# Side-chain swaps in a nanobody against a putative zinc ribbon protein

The target is a bacterial protein annotated as a putative zinc ribbon domain-containing protein, and the sequence used here may be just one domain of it. The site combines loop residues near its N-terminus with a helical region further along the chain, including the loop between those helices.

Target sequence: MDFCQSCGMPLENPGDHGTGSDGGIDNDYWCHCLVAGRFTEPDITMEEMIDKVVGYMENHADIPKGQARPMLVTFMPTLKRWKGEGYFPPTLKHKN

The binder is a nanobody (VHH) of 112 residues. Numbering runs sequentially along each chain and follows no antibody scheme.

Starting binder sequence: EVQLVESGGGLVQAGGSLRLSCVASGIGASLNFAAWYRQPPGNERDWVATILGDVTQYADSVKGRFTVSRDNAKNTLYLQMNSLEPEDTATYYCWDFSHKIWGQGTLVTVSS

Predicted starting complex, target first:
């Protein structure tokens, strides 16, 4: 994938990618989102992730405050981690 | 250094159409992760549309009327604007998420 399926971070270089459980490069997630096959923040909600990414964008871009959130609210639910809109029942697979 | 140049703005009557272009140039130039913003006179820049790889998203005010697209071979981002309204009057800017750079803007004026 061309961007992280958890936070939306662009994956432009091999070093941007996270790692799977076998230590290999993961194709879907950013290196700060997936390490050794596990999410670095397994309990974060989509809304909390939106808040975090809005803060990141405000610190690193000339985007006016409040102008990143409308884009992220429409974009974040389309990512693999968050599919199912804003309604995320606990997945039983990650606890095992 | 990466540069973005928008073009295609102009004067158009309400109900009309325009197609904007944003051409990226320079070392490392790409539009893999890009957006359109617009700045109405006297206001802040507002988000219009985003393209992230093959995924597109739109502000509610333009859904169904505007379409963002990209031609990777030409390093060009497009914004097709249909059914234009006077409220769409603004300077339109291209944004590159990777290099955190804006274009110079292209003015769109929609008259009744």
């Amino acid at each position: 994938m061309d961007f992280c399926q958890s936070c939306g971070m662009p994956l432009e270089n091999p070093g941007d990618h996270g790692t799977g459980s076998d230590g290999g490069i993961d194709n879907d997630y950013w290196c700060h989102c997936l390490v050794a096959g596990r999410f670095t923040e397994p309990d974060i909600t989509m809304e909390e992730m939106i808040d975090k990414v809005v803060g990141y964008m405000e610190n690193h871009a000339d985007i006016p405050k409040g102008q990143a959130r409308p884009m992220l609210v429409t974009f974040m639910p389309t990512l693999k981690r968050w599919k199912g809109e804003g309604y995320f029942p606990p997945t039983l697979k990650h606890k095992n | 250094e990466v540069q973005l140049v928008e073009s295609g703005g102009g004067l158009v009557q309400a109900g009309g159409s325009l197609r904007l272009s944003c051409v990226a140039s320079g070392i490392g130039a790409s539009l893999n992760f890009a957006a359109w913003y617009r700045q109405p006179p006297g206001n802040e820049r507002d988000w219009v549309a985003t393209i992230l790889g093959d995924v597109t998203q739109y502000a509610d005010s333009v859904k169904g009327r505007f379409t963002v697209s990209r031609d990777n071979a030409k390093n060009t981002l497009y914004l097709q604007m249909n059914s234009l309204e006077p409220e769409d009057t603004a300077t339109y800017y291209c944004w590159d998420f990777s290099h955190k750079i804006w274009g110079q803007g292209t003015l769109v004026t929609v008259s009744s």

All structures and binding effects described here are model predictions, not experimental findings.

At the start, the binder's CDR1 lies against the target's N-terminal loop, CDR2 reaches the target's Phe3, Met71, Thr74 and Phe75, and CDR3 meets the target's Glu12 and the stretch from Met57 to Met71. The binder's framework residues Tyr37, Trp47 and Trp102 also take part. Each mutant carries one swap and is compared with the baseline, the best design so far.

## F33N

The binder's Phe33, in CDR1, rests against the target's Asp2, Phe3, Pro10 and Glu12. What happens when a small, polar asparagine replaces it?

Prediction: The mutant is a poorer predicted binder, and the baseline stays. Its pose is too uncertain for contacts to be assigned. A plausible reason is that this loop suits a broad, nonpolar ring, which an amide cannot imitate.

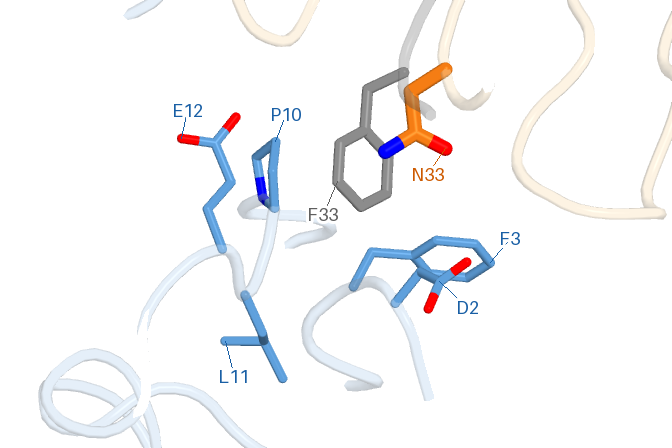
F33N beside the target's Asp2, Phe3, Pro10 and Glu12, with the old side chain in gray, the new one in orange and target residues in blue. The close-ups each come from a single predicted structure, whose polar contacts are dashed; the text counts only contacts that most of the models share.

## W95V

Trp95, in the binder's CDR3, lies against the target's Ala61 and Ile63. How does the much smaller valine fare?

Prediction: The swap is predicted to be neutral and is not kept. Val95 has no consistent contact with the target, but the binder's Asn32 now meets the target's Met1, and the binder's Arg45 meets the target's Pro64. These gains may offset the missing ring.

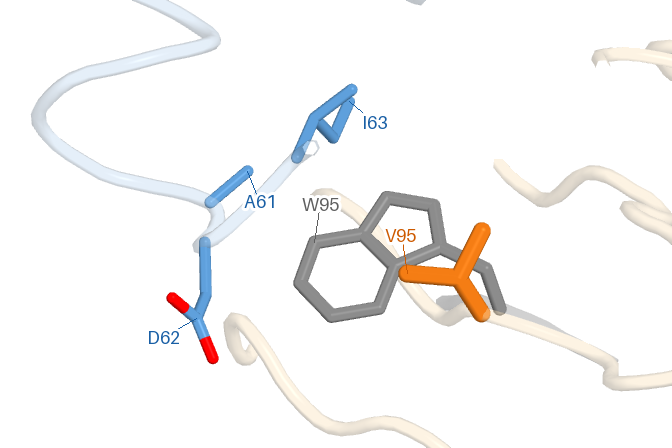
W95V with the target's Ala61, Asp62 and Ile63.

## T50E

The binder's Thr50, in CDR2, touches the target's Met71. What does a longer, negatively charged glutamate do here?

Prediction: Glutamate is predicted to be harmful, so threonine stays. The model finds no reliable placement for the mutant. Burying a charge against methionine would mean giving up water with no opposite charge to compensate, which may be the problem.

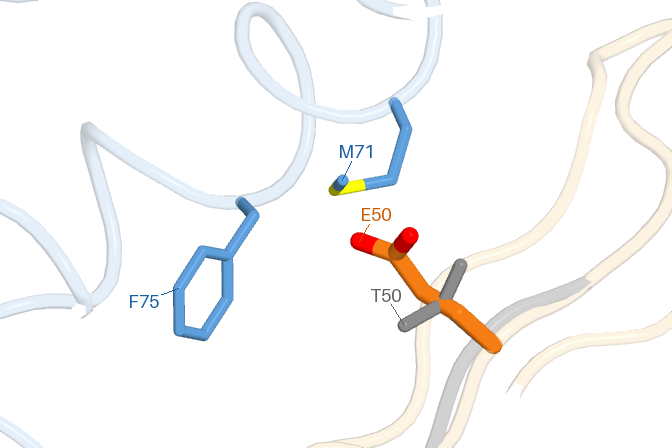
T50E, laid onto the earlier design's pose, with the target's Met71 and Phe75.

## L52D

Leu52, also in the binder's CDR2, sits against the target's Phe3 and Phe75. How does aspartate compare?

Prediction: The swap is predicted to be deleterious and is dropped. This mutant has no trustworthy pose. Aspartate has roughly the shape of leucine, but its carboxylate is probably a poor partner for the two nonpolar rings.

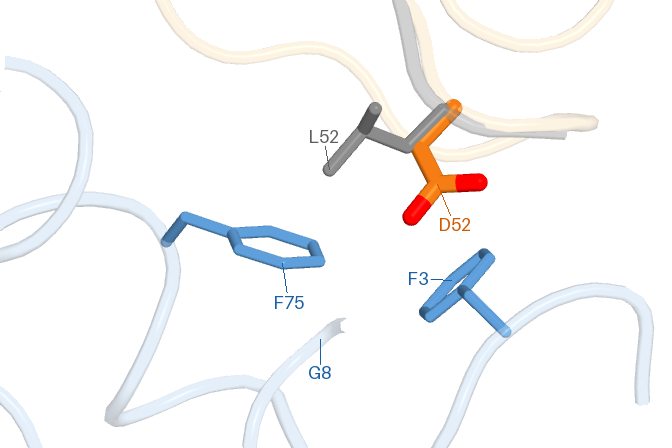
L52D, laid onto the earlier design's pose, with the target's Phe3, Gly8 and Phe75.

## Q57H

The binder's Gln57, in CDR2, contacts the target's Thr74. What follows when histidine takes its place?

Prediction: The mutant is a better predicted binder and becomes the baseline. His57 keeps the contact with the target's Thr74 and also reaches Phe75 and Thr78. Its flat, partly polar ring likely suits a helix face that mixes threonines with an aromatic side chain. Elsewhere, the binder's Phe97 trades the target's Met71 for Pro10.

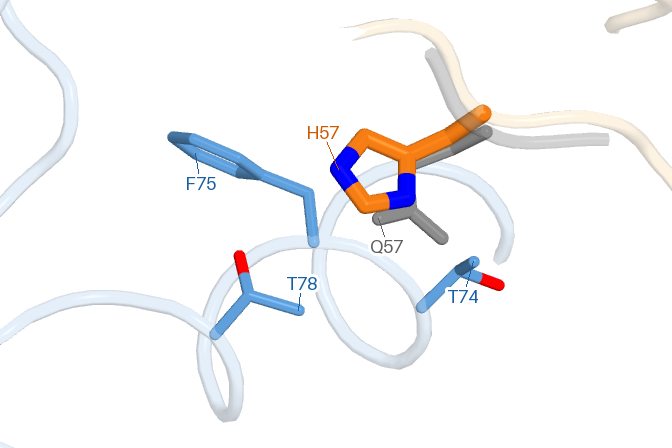
Q57H with the target's Thr74, Phe75 and Thr78.

## L52V

In the Q57H baseline, the binder's Leu52 still lies against the target's Phe3 and Phe75. What is the effect of shortening it to valine?

Prediction: Valine is predicted to be damaging, and leucine remains. Val52 touches the same phenylalanines, so the contacts do not explain the loss. Branching closer to the backbone may give a less comfortable fit.

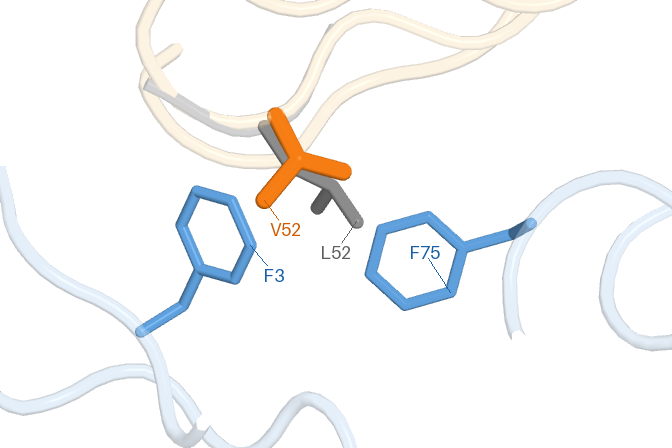
L52V with the target's Phe3 and Phe75.

## F33H

The binder's Phe33 now contacts the target's Asp2, Pro10 and Glu12. How does histidine, a smaller and more polar ring, compare?

Prediction: This mutant is a poorer predicted binder and is set aside. His33 hydrogen-bonds to the backbone of the target's Asp2 and lies against Asp2, Phe3 and Pro10, but no longer Glu12. The binder's Phe97 shifts from the target's Pro10 back to Met71. Taken with F33N, this suggests that a large nonpolar surface is worth more here than a hydrogen bond.

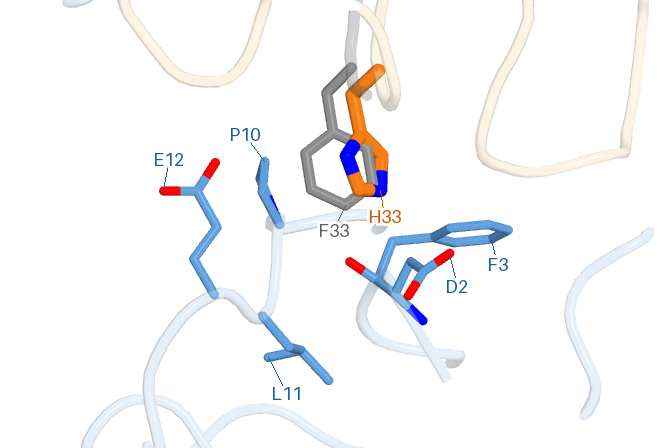
F33H with the target's Asp2, Phe3, Pro10 and Glu12.

## T50L

The binder's Thr50 has the target's Met71 as its partner. What happens with leucine, which is larger and has no hydroxyl?

Prediction: Leucine is predicted to be beneficial, and the baseline becomes T50L/Q57H. Leu50 touches the target's Phe75 as well as Met71. It probably fills the space beside these hydrophobic residues more fully than threonine, without the charge that glutamate brings.

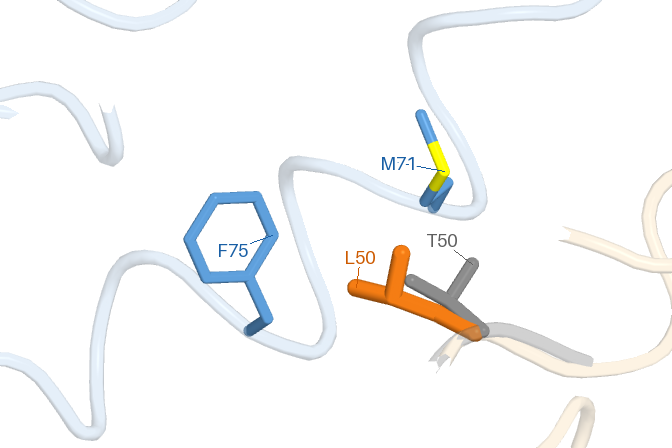
T50L with the target's Met71 and Phe75.

## L52P

The binder's Leu52 spans the target's Phe3 and Phe75. What does proline, whose ring constrains the backbone, do in this CDR2 position?

Prediction: Proline is predicted to be tolerated, with no clear gain, so leucine stays. Pro52 meets both phenylalanines. The binder's Val55 loses the target's Phe3, while the binder's Phe33 gains Phe3 and Phe75, and its Trp95 gains the target's Met71. This rearrangement may compensate for the smaller side chain in a way not seen with valine.

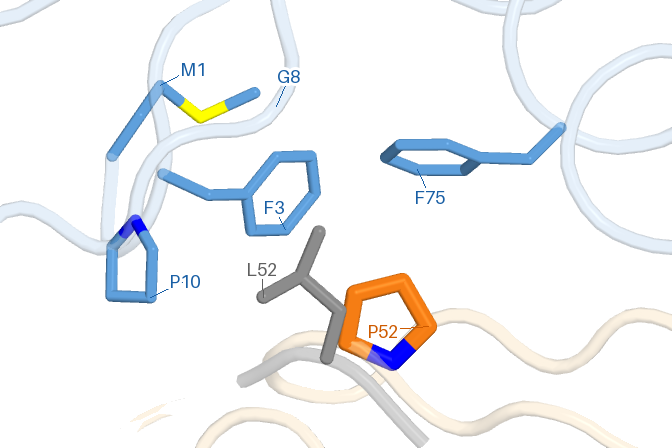
L52P with the target's Met1, Phe3, Gly8, Pro10 and Phe75.

## F97V

In the current baseline, Phe97 in the binder's CDR3 contacts the target's Met9, Pro10 and Tyr56. How does valine fare in its place?

Prediction: The mutant is a far poorer predicted binder, and Phe97 is retained. Val97 only grazes the target's Met57. Although hydrophobic, valine is probably too short to reach the surface that the phenyl ring covers.

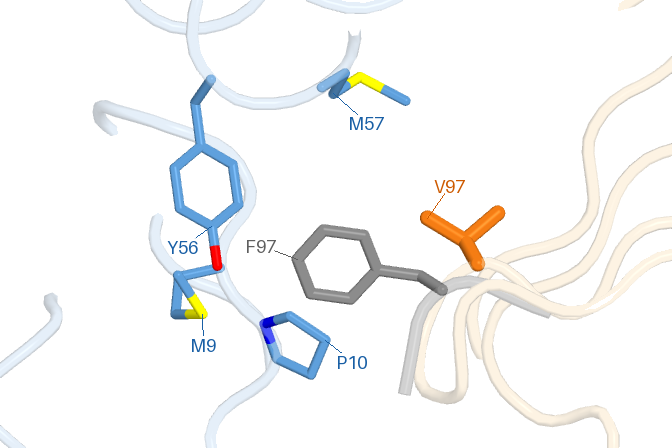
F97V with the target's Met9, Pro10, Tyr56 and Met57.

## A35M

The binder's Ala35, in CDR1, makes only glancing contact with the target's Met71. What comes of a long, flexible methionine?

Prediction: The swap is predicted to be advantageous, making A35M/T50L/Q57H the baseline. Met35 settles against the target's Met71, likely filling room that alanine leaves empty. The gain comes even though the binder's Phe97 loses the target's Met9 and Tyr56, and its Lys100 loses the target's His60. Those particular contacts therefore seem dispensable.

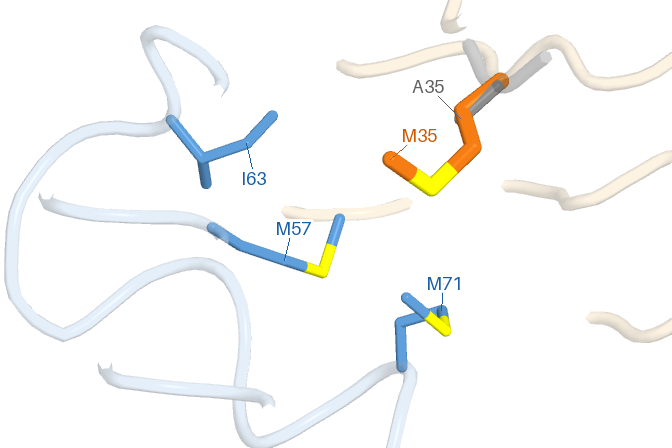
A35M with the target's Met57, Ile63 and Met71.

## N32S

Asn32, in the binder's CDR1, rests on the target's Met1. Does a change to serine matter?

Prediction: Serine is predicted to be harmless but no improvement, and it is not adopted. Ser32 also rests on the target's Met1, suggesting that this contact does not depend on the amide.

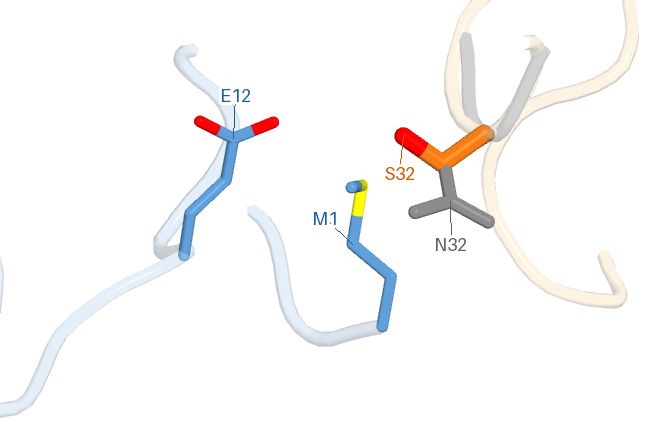
N32S with the target's Met1 and Glu12.

## I101S

The binder's Ile101, in CDR3, has no lasting contact with the target. What happens when it becomes a small, polar serine?

Prediction: Predicted binding is essentially unchanged, and the baseline stands. Ser101 does not engage the target either, which probably explains why the change in chemistry matters so little.

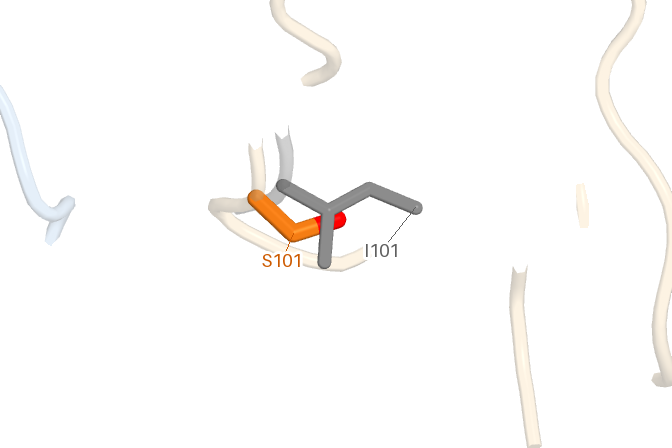
I101S, with no target residue close enough to be drawn.

## Y58F

Tyr58, in the binder's CDR2, just brushes the target's Thr74. What is the effect of removing its hydroxyl?

Prediction: The swap is predicted to be neutral and is not carried forward. Phe58 brushes the target's Thr74 in the same way, so the hydroxyl appears to add little. The binder's Tyr37 loses contact with the target's Ile63 at no evident cost.

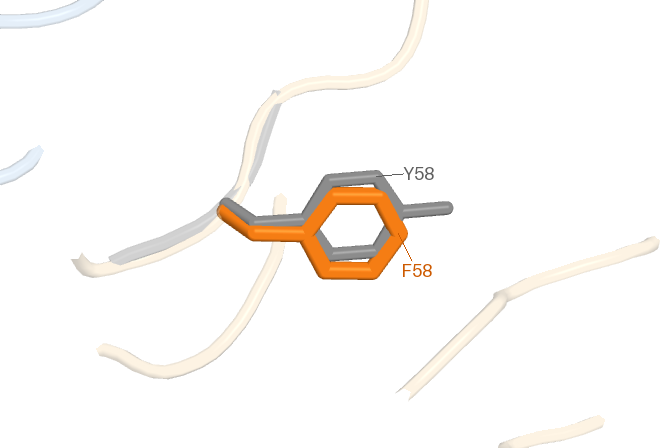
Y58F, with no target residue close enough to be drawn.

## W95R

The binder's Trp95 now lies against the target's Met57 and Ile63 and hydrogen-bonds to the backbone of Ala61. What does a positively charged arginine do here?

Prediction: Arginine is predicted to be highly damaging, so tryptophan stays. Arg95 forms a salt bridge with the target's Asp62, but the binder adopts a different pose. Since valine is tolerated in the starting design, losing the ring may not be the whole cause. More likely, a charge is hard to accommodate beside the target's Met57 and Ile63, and the salt bridge does not make up for the disrupted interface.

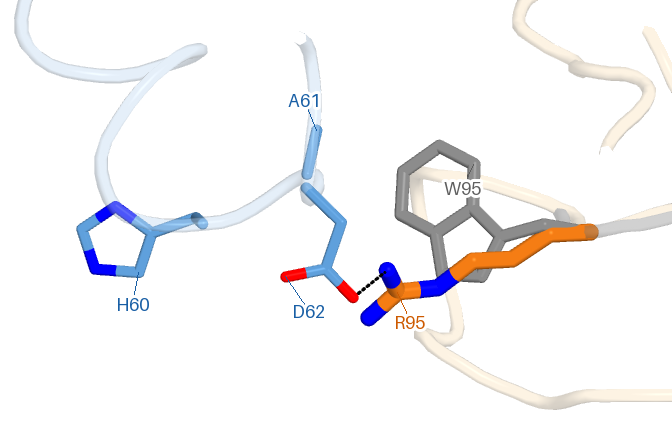
W95R, with the old binder laid onto the new pose, beside the target's His60, Ala61 and Asp62.

## Y58R

The binder's Tyr58 makes light contact with the target's Thr74. How does arginine fare at this position?

Prediction: The mutant is neither a better nor a poorer predicted binder, and tyrosine is kept. Arg58 likewise only skims the target's Thr74. With phenylalanine also tolerated, this position seems too peripheral to discriminate between these side chains.

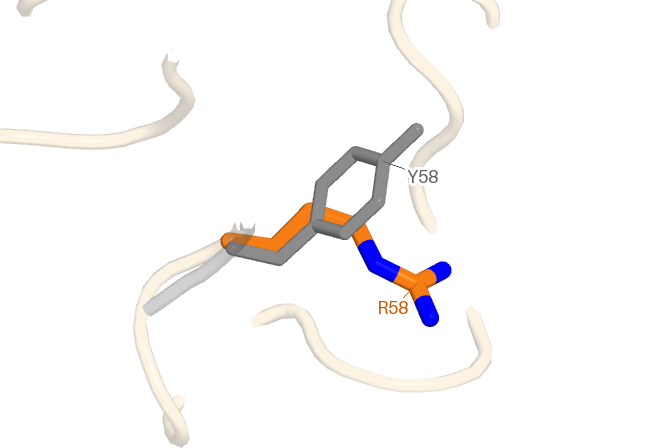
Y58R, with no target residue close enough to be drawn.

## H57N

The binder's His57 lies along the target's Thr74, Phe75 and Thr78. What happens with asparagine, which offers similar hydrogen bonding without a ring?

Prediction: The swap is predicted to be strongly deleterious, and histidine remains. No dependable pose emerges, so the reason is tentative. Both glutamine and asparagine fall short of histidine here, which points to the ring's packing surface as the useful feature.

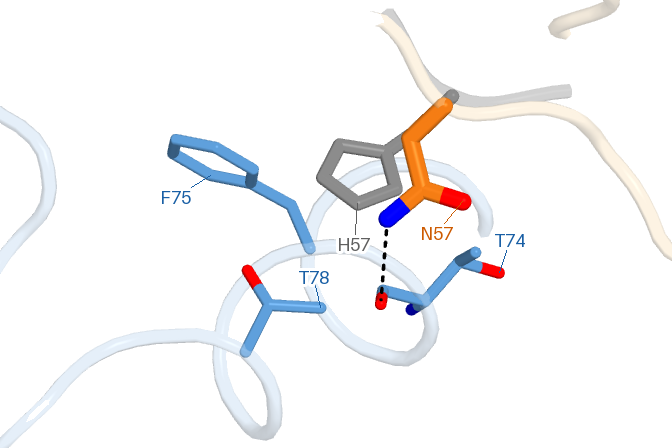
H57N with the target's Thr74, Phe75 and Thr78.

## L50N

The binder's Leu50 contacts the target's Met71 and Phe75. How does asparagine, similar in shape but polar, compare?

Prediction: Asparagine is predicted to be harmful and is discarded. Asn50 scarcely reaches the target's Met71 and loses Phe75. The binder's His57 loses the target's Thr78, its Trp95 exchanges packing on the target's Met57 for Ala61, and its Phe33 gains the target's Asp2 and Glu12. As with glutamate, a polar group seems ill suited to this hydrophobic spot.

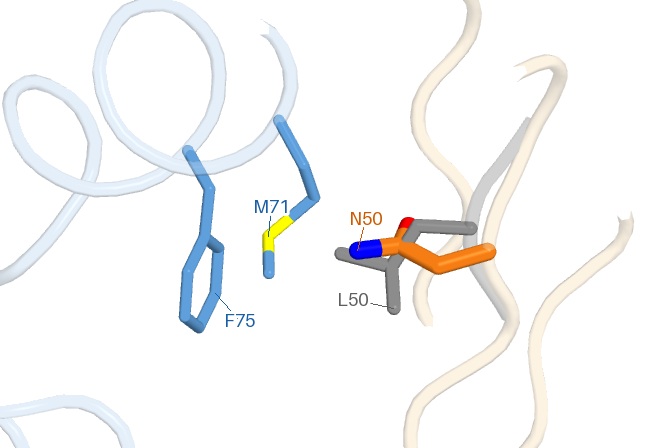
L50N with the target's Met71 and Phe75.

## L50F

With the binder's Leu50 still against the target's Met71 and Phe75, what does the larger, aromatic phenylalanine do?

Prediction: The result is a poorer predicted binder, so leucine stays. Phe50 has the same partners, and the contacts alone do not account for the drop. The rigid ring may be too bulky for a space that leucine fits.

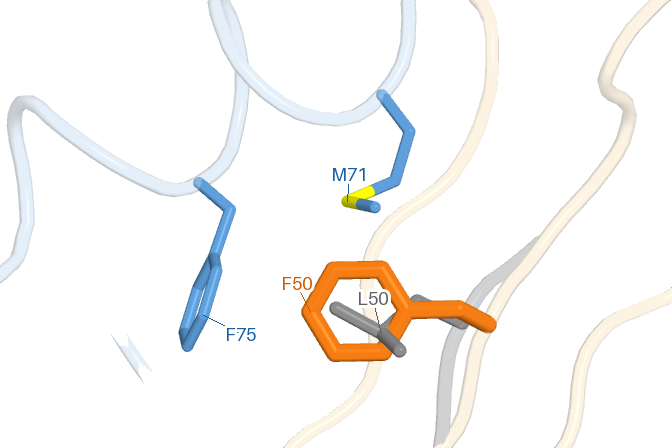
L50F with the target's Met71 and Phe75.

## The final design

The best design overall is A35M/T50L/Q57H. It is a far better predicted binder than the starting nanobody, although confidence in its modelled interface is only moderate.

Final binder sequence: EVQLVESGGGLVQAGGSLRLSCVASGIGASLNFAMWYRQPPGNERDWVALILGDVTHYADSVKGRFTVSRDNAKNTLYLQMNSLEPEDTATYYCWDFSHKIWGQGTLVTVSS

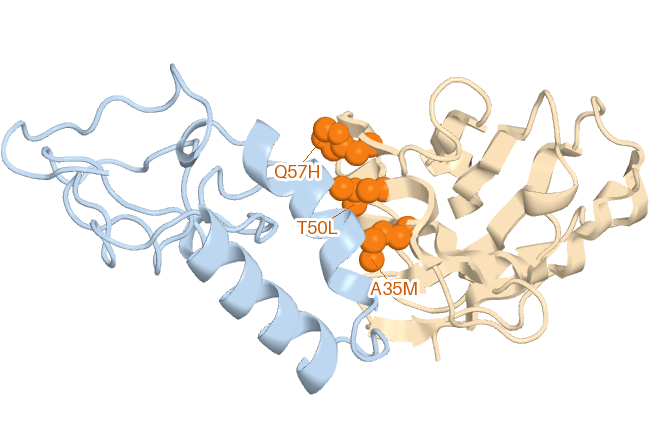
The whole final complex, with the target in pale blue, the binder in pale orange and the side chains that differ from the start as orange spheres.

## What this target wants from a binder

The predictions favor close packing on the target's helix face formed by Met71, Thr74, Phe75 and Thr78. On the binder, that means methionine at 35 to reach the target's Met71, leucine at 50 to cover Met71 and Phe75, and histidine at 57 along Thr74, Phe75 and Thr78. Size matters as well as chemistry, since leucine at 50 is preferred to both threonine and phenylalanine.

Near the target's N-terminal loop, the predictions favor phenylalanine at binder positions 33 and 97, both beside the target's Pro10. Binder position 52, against the target's Phe3 and Phe75, accepts leucine or proline but does less well with valine.

The binder's Trp95 covers the target's Met57 and Ile63, though valine is tolerated there in the starting design. The binder's framework residues Tyr37, Glu44, Trp47 and Trp102 add contacts between the target's Asp62 and Thr74, but their importance is untested. Binder positions 32, 58 and 101 are indifferent to the swaps tried.

The predictions argue against charges at binder positions 50, 52 and 95, asparagine at 33, 50 and 57, and smaller replacements for the phenylalanines at 33 and 97. They also caution against trading a well-fitted nonpolar side chain for a new hydrogen bond or salt bridge.